The starting design is a 63-residue minibinder with two helices, modelled against a mostly helical site on a carboxymuconolactone decarboxylase family protein from Pseudomonadota.

Target: MNVSALNTQTLPSALAAGGRITEAYEAVWDALWMQPHLSSQLLELCRLRLARFHQAPAELELRRDTGLDPGKADSLLTGNYFRDPQFSPAERAVLEFTEIYAQDPAAISDDLADAVKEHFGEAGLMCLIEALGFIDGRIRLALIFSTLHTAGTPAHGALS

Starting binder: SYDPDSVRLRELHIKYLEEFEVFFKGLMKKYGGMLPKDRVELAKEFKVRKETKQAILKAFEAS

Predicted complex (target, then binder):
Amino acid sequence: MNVSALNTQTLPSALAAGGRITEAYEAVWDALWMQPHLSSQLLELCRLRLARFHQAPAELELRRDTGLDPGKADSLLTGNYFRDPQFSPAERAVLEFTEIYAQDPAAISDDLADAVKEHFGEAGLMCLIEALGFIDGRIRLALIFSTLHTAGTPAHGALS
Amino acid sequence: SYDPDSVRLRELHIKYLEEFEVFFKGLMKKYGGMLPKDRVELAKEFKVRKETKQAILKAFEAS
Repeated sequence: MNVSALNTQTLPSALAAGGRITEAYEAVWDALWMQPHLSSQLLELCRLRLARFHQAPAELELRRDTGLDPGKADSLLTGNYFRDPQFSPAERAVLEFTEIYAQDPAAISDDLADAVKEHFGEAGLMCLIEALGFIDGRIRLALIFSTLHTAGTPAHGALS
Repeated sequence: SYDPDSVRLRELHIKYLEEFEVFFKGLMKKYGGMLPKDRVELAKEFKVRKETKQAILKAFEAS
């Protein structure tokens, strides 16, 4: 059911109500975590940093990569990855890029892009841009869906 | 870039953004006047970020 299926609390369940978007979503999601340019653990760090920026509780609790060290994830979420020696120069370049991307993608400087390319090449930078766009978009969509139930559900005793 | 993995990911992502636009417009038609103001502002910001992402991708493809 379309509208009632949006009553679920997870993004995959909400997208299932949309039909064709579910297949397109899953194709990107699976390809993103299987590509050879950015490790699964590095993408997870980027995802967690975006979830922190958006204060998205479901995304903050999600672990897509089960191999990421919990201590490293906690350090990333408290905001001090610049000073933590467990983050490599390559990881810091990507996380700095991710920070500016979350705030305003138009503010990404050539220096930030060059730092990523130095470690991952142009192909890695292109992959990162696709990954951040998709992940940021899914987090925002999940937040919007959580609001839709409180704002206008047709259930008896509506909250509108 | 001619990297096949990057090209495939970009193509899949564009297809997702097209389906997302259709899906989101449908939701806004049903719920637009009933969304909390802060969530409506996030939806507008999301549209701007998608457009800016496409502009960034175009700029890097020329290199």

The binder's first helix lays Leu9, His13, Tyr16, Phe20 and Phe23 along the target, while Glu45 on its second helix pairs with target Arg140. All structures and binding effects here are computed, and none has been tested experimentally. Residues belong to the binder unless labelled as the target's. Each mutant is made from and compared with the current lead, initially the starting design.

## E45D/F46K

Q: Is E45D/F46K predicted to raise binding?

A: No, it lowers it sharply, leaving no reliable pose. Aspartate shortens the side chain that reaches target Arg140, and lysine replaces a second-helix ring with no steady target contact. Either could be responsible.

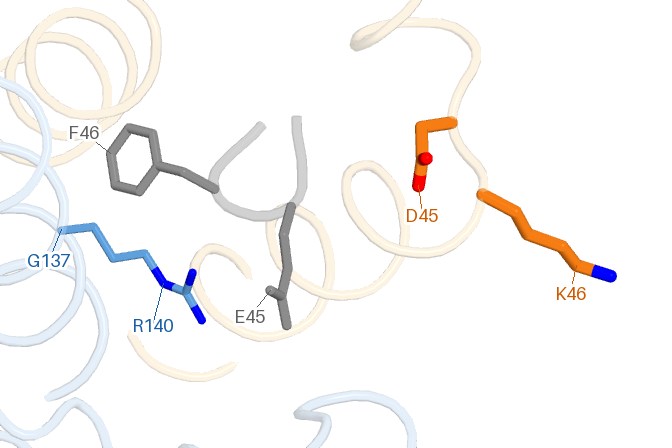
E45D/F46K overlaid on the earlier pose, with old side chains gray, new ones orange, and target Gly137 and Arg140 blue. In every panel, a dashed line is a polar contact in that particular model; a bond that most other predictions lack is treated as absent in the text.

## R49M

Q: Is R49M tolerated without loss of predicted affinity?

A: Yes, with little change, so the lead stays. Arg49 only grazes target Asp136 and Arg140. Methionine rests against target Leu141 instead, apparently an even trade.

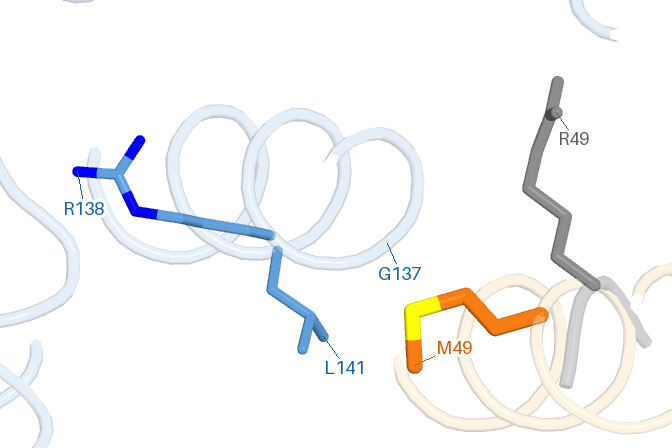
R49M near target Gly137, Arg138 and Leu141, with the old binder overlaid on the new pose.

## H13M/Y16F

Q: Is H13M/Y16F likely to strengthen binding?

A: No, it is predicted to weaken it greatly, and placement becomes uncertain. Methionine cannot reproduce His13's hydrogen bond to target Glu130, and phenylalanine lacks Tyr16's hydroxyl. The two effects cannot be separated.

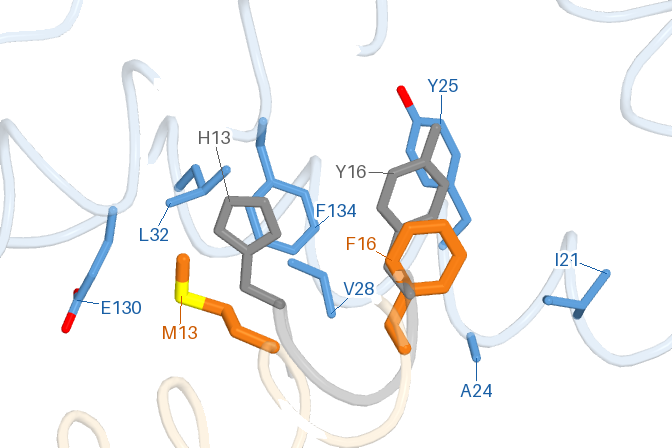
H13M/Y16F near target Tyr25, Glu130 and Phe134.

## H13F/F60V

Q: Does H13F/F60V raise computed binding?

A: It doesn't; binding falls steeply, with no dependable pose. Phe60 has no steady target contact here, so suspicion falls on losing His13's bond to target Glu130, though neither mutation is tested alone.

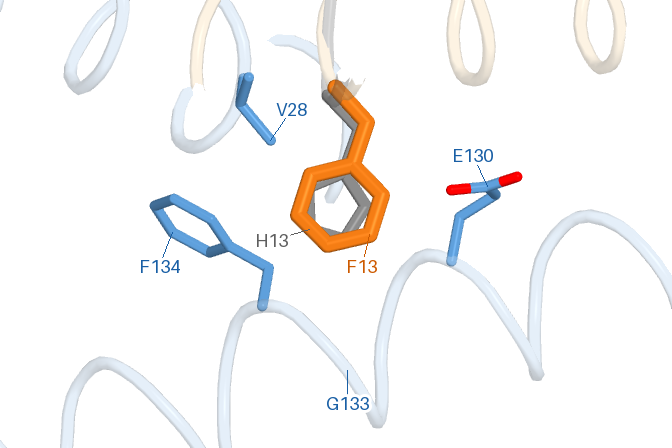
H13F near target Glu130, Gly133 and Phe134.

## E19D

Q: Is E19D tolerated without loss of affinity?

A: Yes, predicted affinity is about the same, and the lead stays. Glu19 lies against target Arg20, Ile21 and Ala24. The shorter aspartate only skims the last two, suggesting this packing matters little.

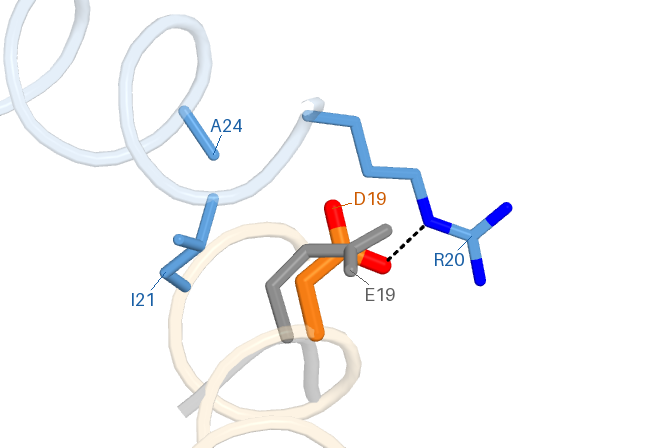
E19D beside target Arg20, Ile21 and Ala24.

## F20D

Q: Is F20D likely to strengthen binding?

A: No, weaker binding is expected, and the pose is uncertain. Phe20 covers target Ile21 and Leu141, a greasy patch that probably suits a small, charged side chain poorly.

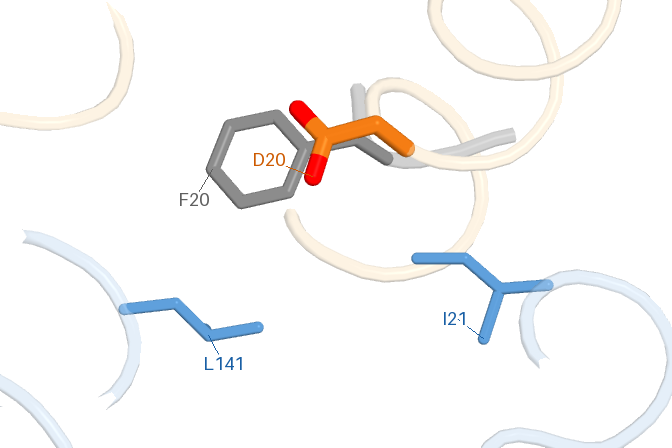
F20D beside target Ile21 and Leu141.

## Y31F/I56L

Q: Does Y31F/I56L raise predicted binding?

A: It does, and this mutant becomes the lead. Late in the first helix, position 31 trades target Gly152 for target Val3, Leu148 and Pro154. On the second, Leu56 reaches target Tyr101, Ile108 and Ile129, whereas Ile56 has no steady partner. Either gain in nonpolar packing could help.

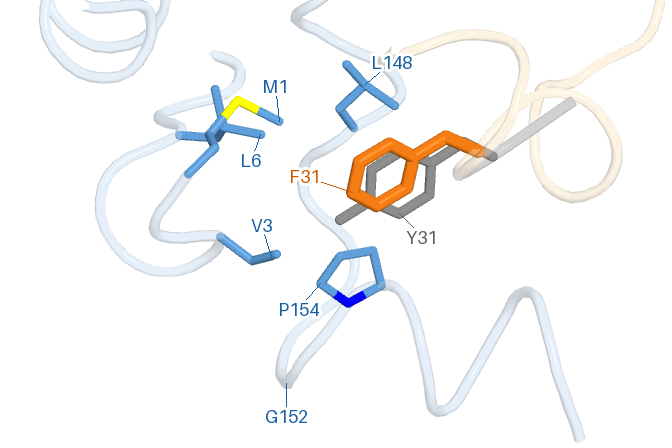
Y31F among target Val3, Leu148, Gly152 and Pro154.

## R10L

Q: Is R10L tolerated without loss of affinity?

A: Yes, predicted affinity even improves, and the mutation is kept. In the current lead, Arg10 forms a salt bridge with target Glu130, which leucine hardly reaches. That loss doesn't explain the gain, though packing also shifts elsewhere.

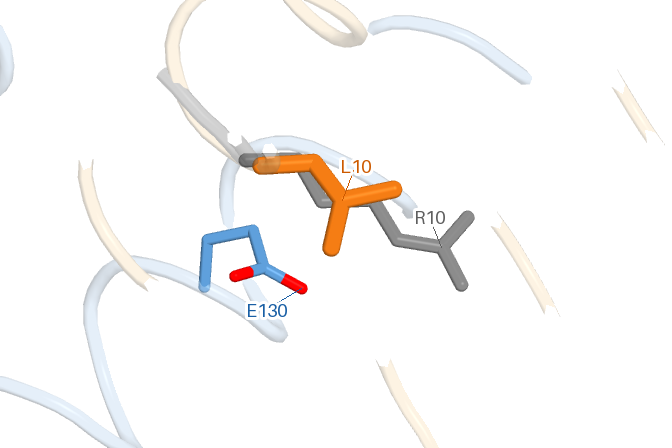
R10L beside target Glu130.

## F20Y/R49V

Q: Is F20Y/R49V likely to strengthen binding?

A: No, modelled binding is far weaker, with no trustworthy pose. Tyrosine brings a hydroxyl to the nonpolar target Ile21 and Leu141. Valine removes Arg49, which now hydrogen-bonds to the backbone of target Gly133 and pairs with target Asp136. Both changes could hurt.

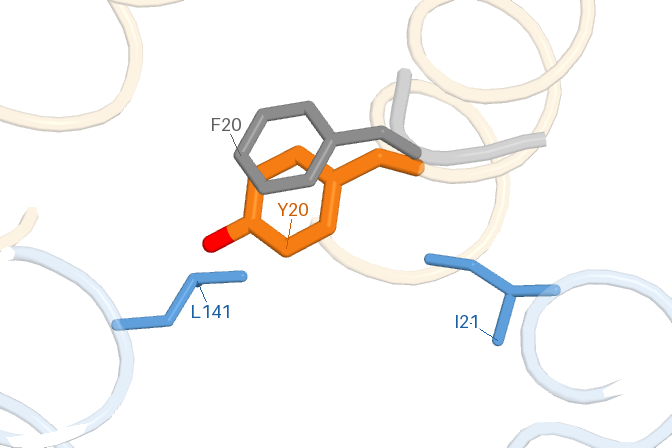
F20Y beside target Ile21 and Leu141.

## E45R

Q: Does E45R raise binding?

A: It doesn't; predicted binding drops. The salt bridge to target Arg140 gives way to two neighbouring positive charges, which probably repel.

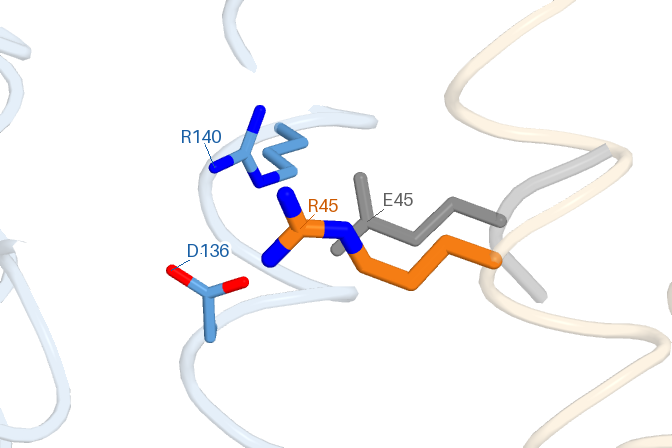
E45R near target Asp136 and Arg140.

## S6A/R39L

Q: Is S6A/R39L tolerated without loss of affinity?

A: Yes, and computed affinity improves greatly, making this the lead. Position 6 swaps a hydrogen bond to the backbone of target Ala123 for packing against that residue. Position 39 leaves target Leu143 and Ile144 for target Phe145. Both nonpolar replacements appear to suit their surroundings, but neither can take sole credit.

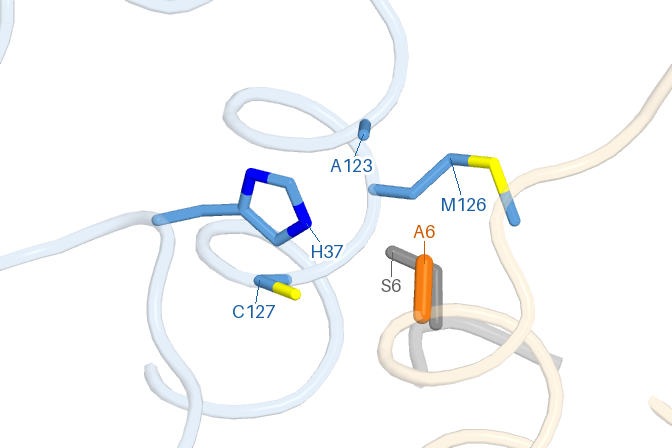
S6A near target His37, Ala123, Met126 and Cys127.

## L10I/F20V

Q: Is L10I/F20V likely to strengthen binding?

A: No, it is expected to weaken it. Ile10 still touches target Glu130, but Val20 loses target Leu141 and only brushes target Ile21. The missing ring is the likelier cause.

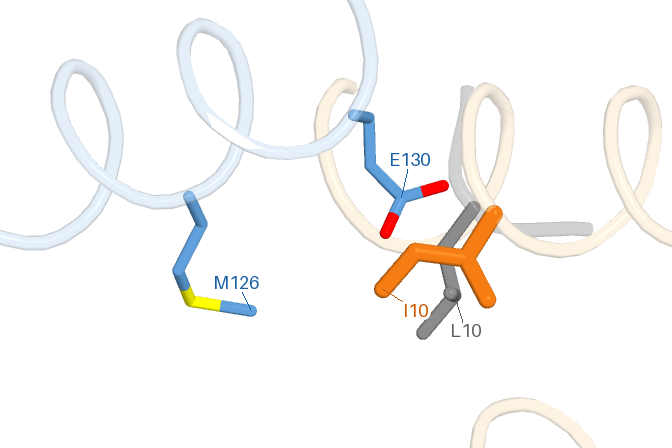
L10I near target Met126 and Glu130.

## Y16K/D38E

Q: Does Y16K/D38E raise modelled binding?

A: No, it lowers it. Lys16 keeps target Ala24, Tyr25 and Phe134 and exchanges target Ile21 for Val28, but its charge probably fits this largely nonpolar pocket poorly. Either acid at position 38 touches target Ile144.

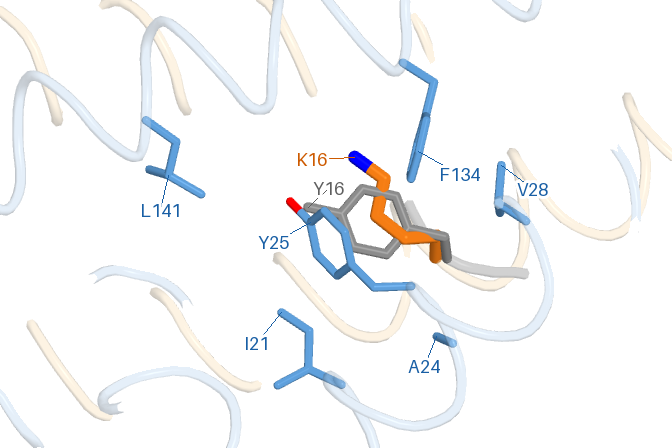
Y16K among target Ile21, Tyr25, Val28 and Phe134.

## F31Y/D38E

Q: Is F31Y/D38E tolerated without loss of affinity?

A: Yes, predicted affinity holds roughly steady, and the lead stays. Tyr31 loses Phe31's contacts with target Met1, Asn2 and Val3, so these seem dispensable. Glu38 again touches target Ile144, and its tolerance here points to Y16K as the previous mutant's problem.

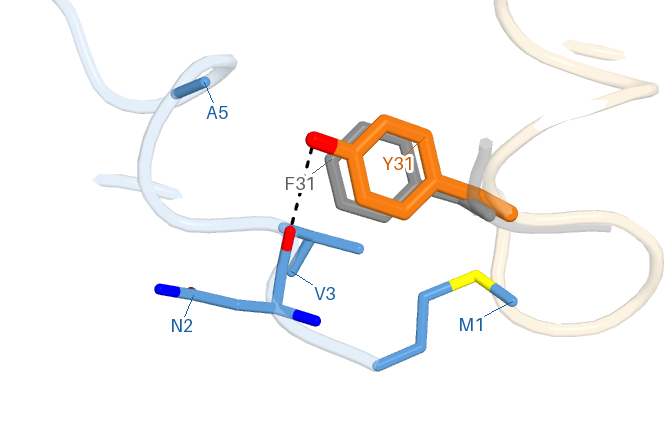
F31Y near target Met1, Asn2 and Val3.

## E19D on the current lead

Q: Is E19D likely to strengthen binding in this background?

A: No, it is predicted to be neutral and is not kept. Asp19 retains target Ile21 and Ala24 but loses Glu19's salt bridge to target Arg20, apparently at little cost.

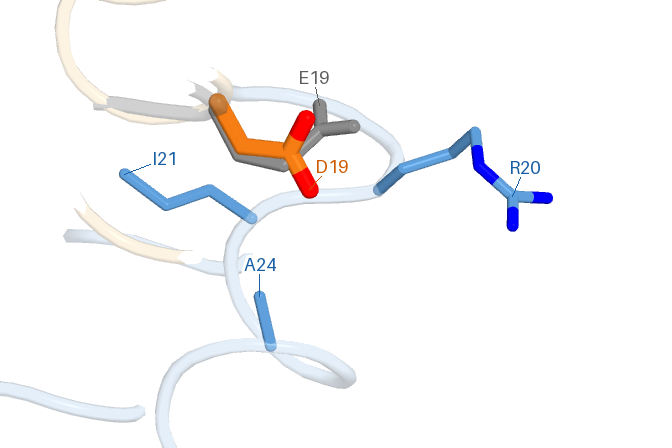
E19D near target Arg20, Ile21 and Ala24.

## E19W

Q: Does E19W raise binding?

A: It doesn't; computed binding is flat, and Glu19 stays. Tryptophan lies across target Arg20, Ile21 and Ala24 without the salt bridge, suggesting room for bulk but no reward for it.

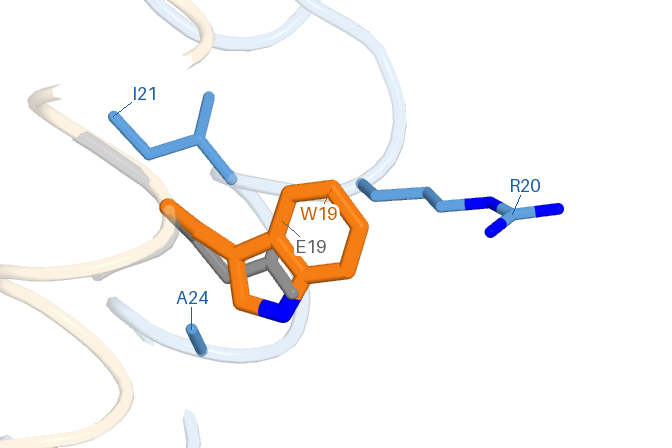
E19W beside target Arg20, Ile21 and Ala24.

## A6I/E19D

Q: Is A6I/E19D tolerated without loss of affinity?

A: No, predicted affinity falls. Ile6 adds target Cys127 to its contacts, while His13 loses packing against target Glu130 and Gly133. Asp19 still pairs with target Arg20, and E19D alone is neutral, so the bulkier isoleucine probably nudges the helix out of place.

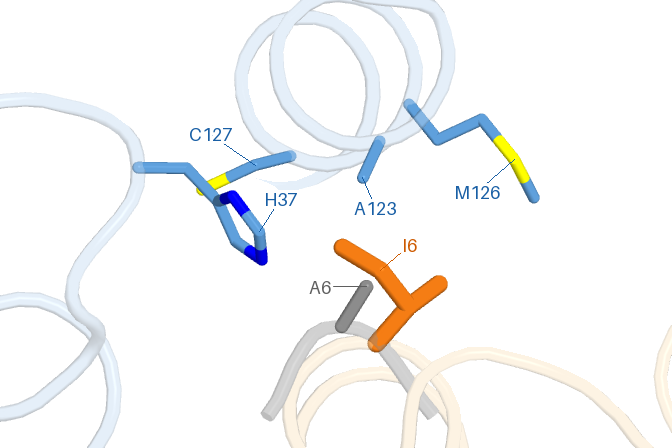
A6I near target His37, Ala123, Met126 and Cys127.

## What the target wants

The best design carries S6A/R10L/Y31F/R39L/I56L and is predicted to bind far better than the start.

Final binder: SYDPDAVRLLELHIKYLEEFEVFFKGLMKKFGGMLPKDLVELAKEFKVRKETKQALLKAFEAS

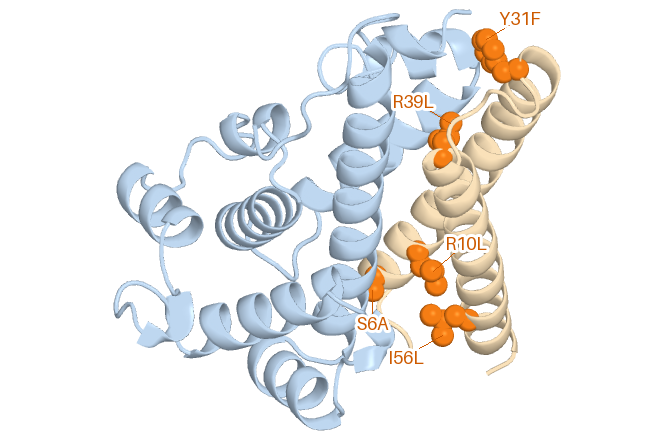
The final complex, with the target pale blue, the binder pale orange, and side chains that differ from the start as orange spheres.

The predictions favor a largely nonpolar first helix, with small Ala6 against target Ala123 and Met126, leucine over arginine at position 10, and aromatic Tyr16 and Phe20 around target Ile21. Within that face, His13 supplies a hydrogen bond to target Glu130.

On the second helix, they favor Glu45 opposite target Arg140, in a design where Leu39 meets target Phe145 and Arg49 pairs with target Asp136. Ala6, Phe31, Leu39 and Leu56 arrive in paired mutations, so their individual value is uncertain, and Leu56 has no steady target contact in the final model. Position 19 accepts varied side chains, and position 31 appears to accept either ring tried.

The predictions argue against an acid at position 20 or a positive charge at 45. With less certainty, since the evidence comes from double mutants, they also disfavor replacing His13, placing a charge at 16, shrinking Phe20 or giving it a hydroxyl, and adding bulk at 6.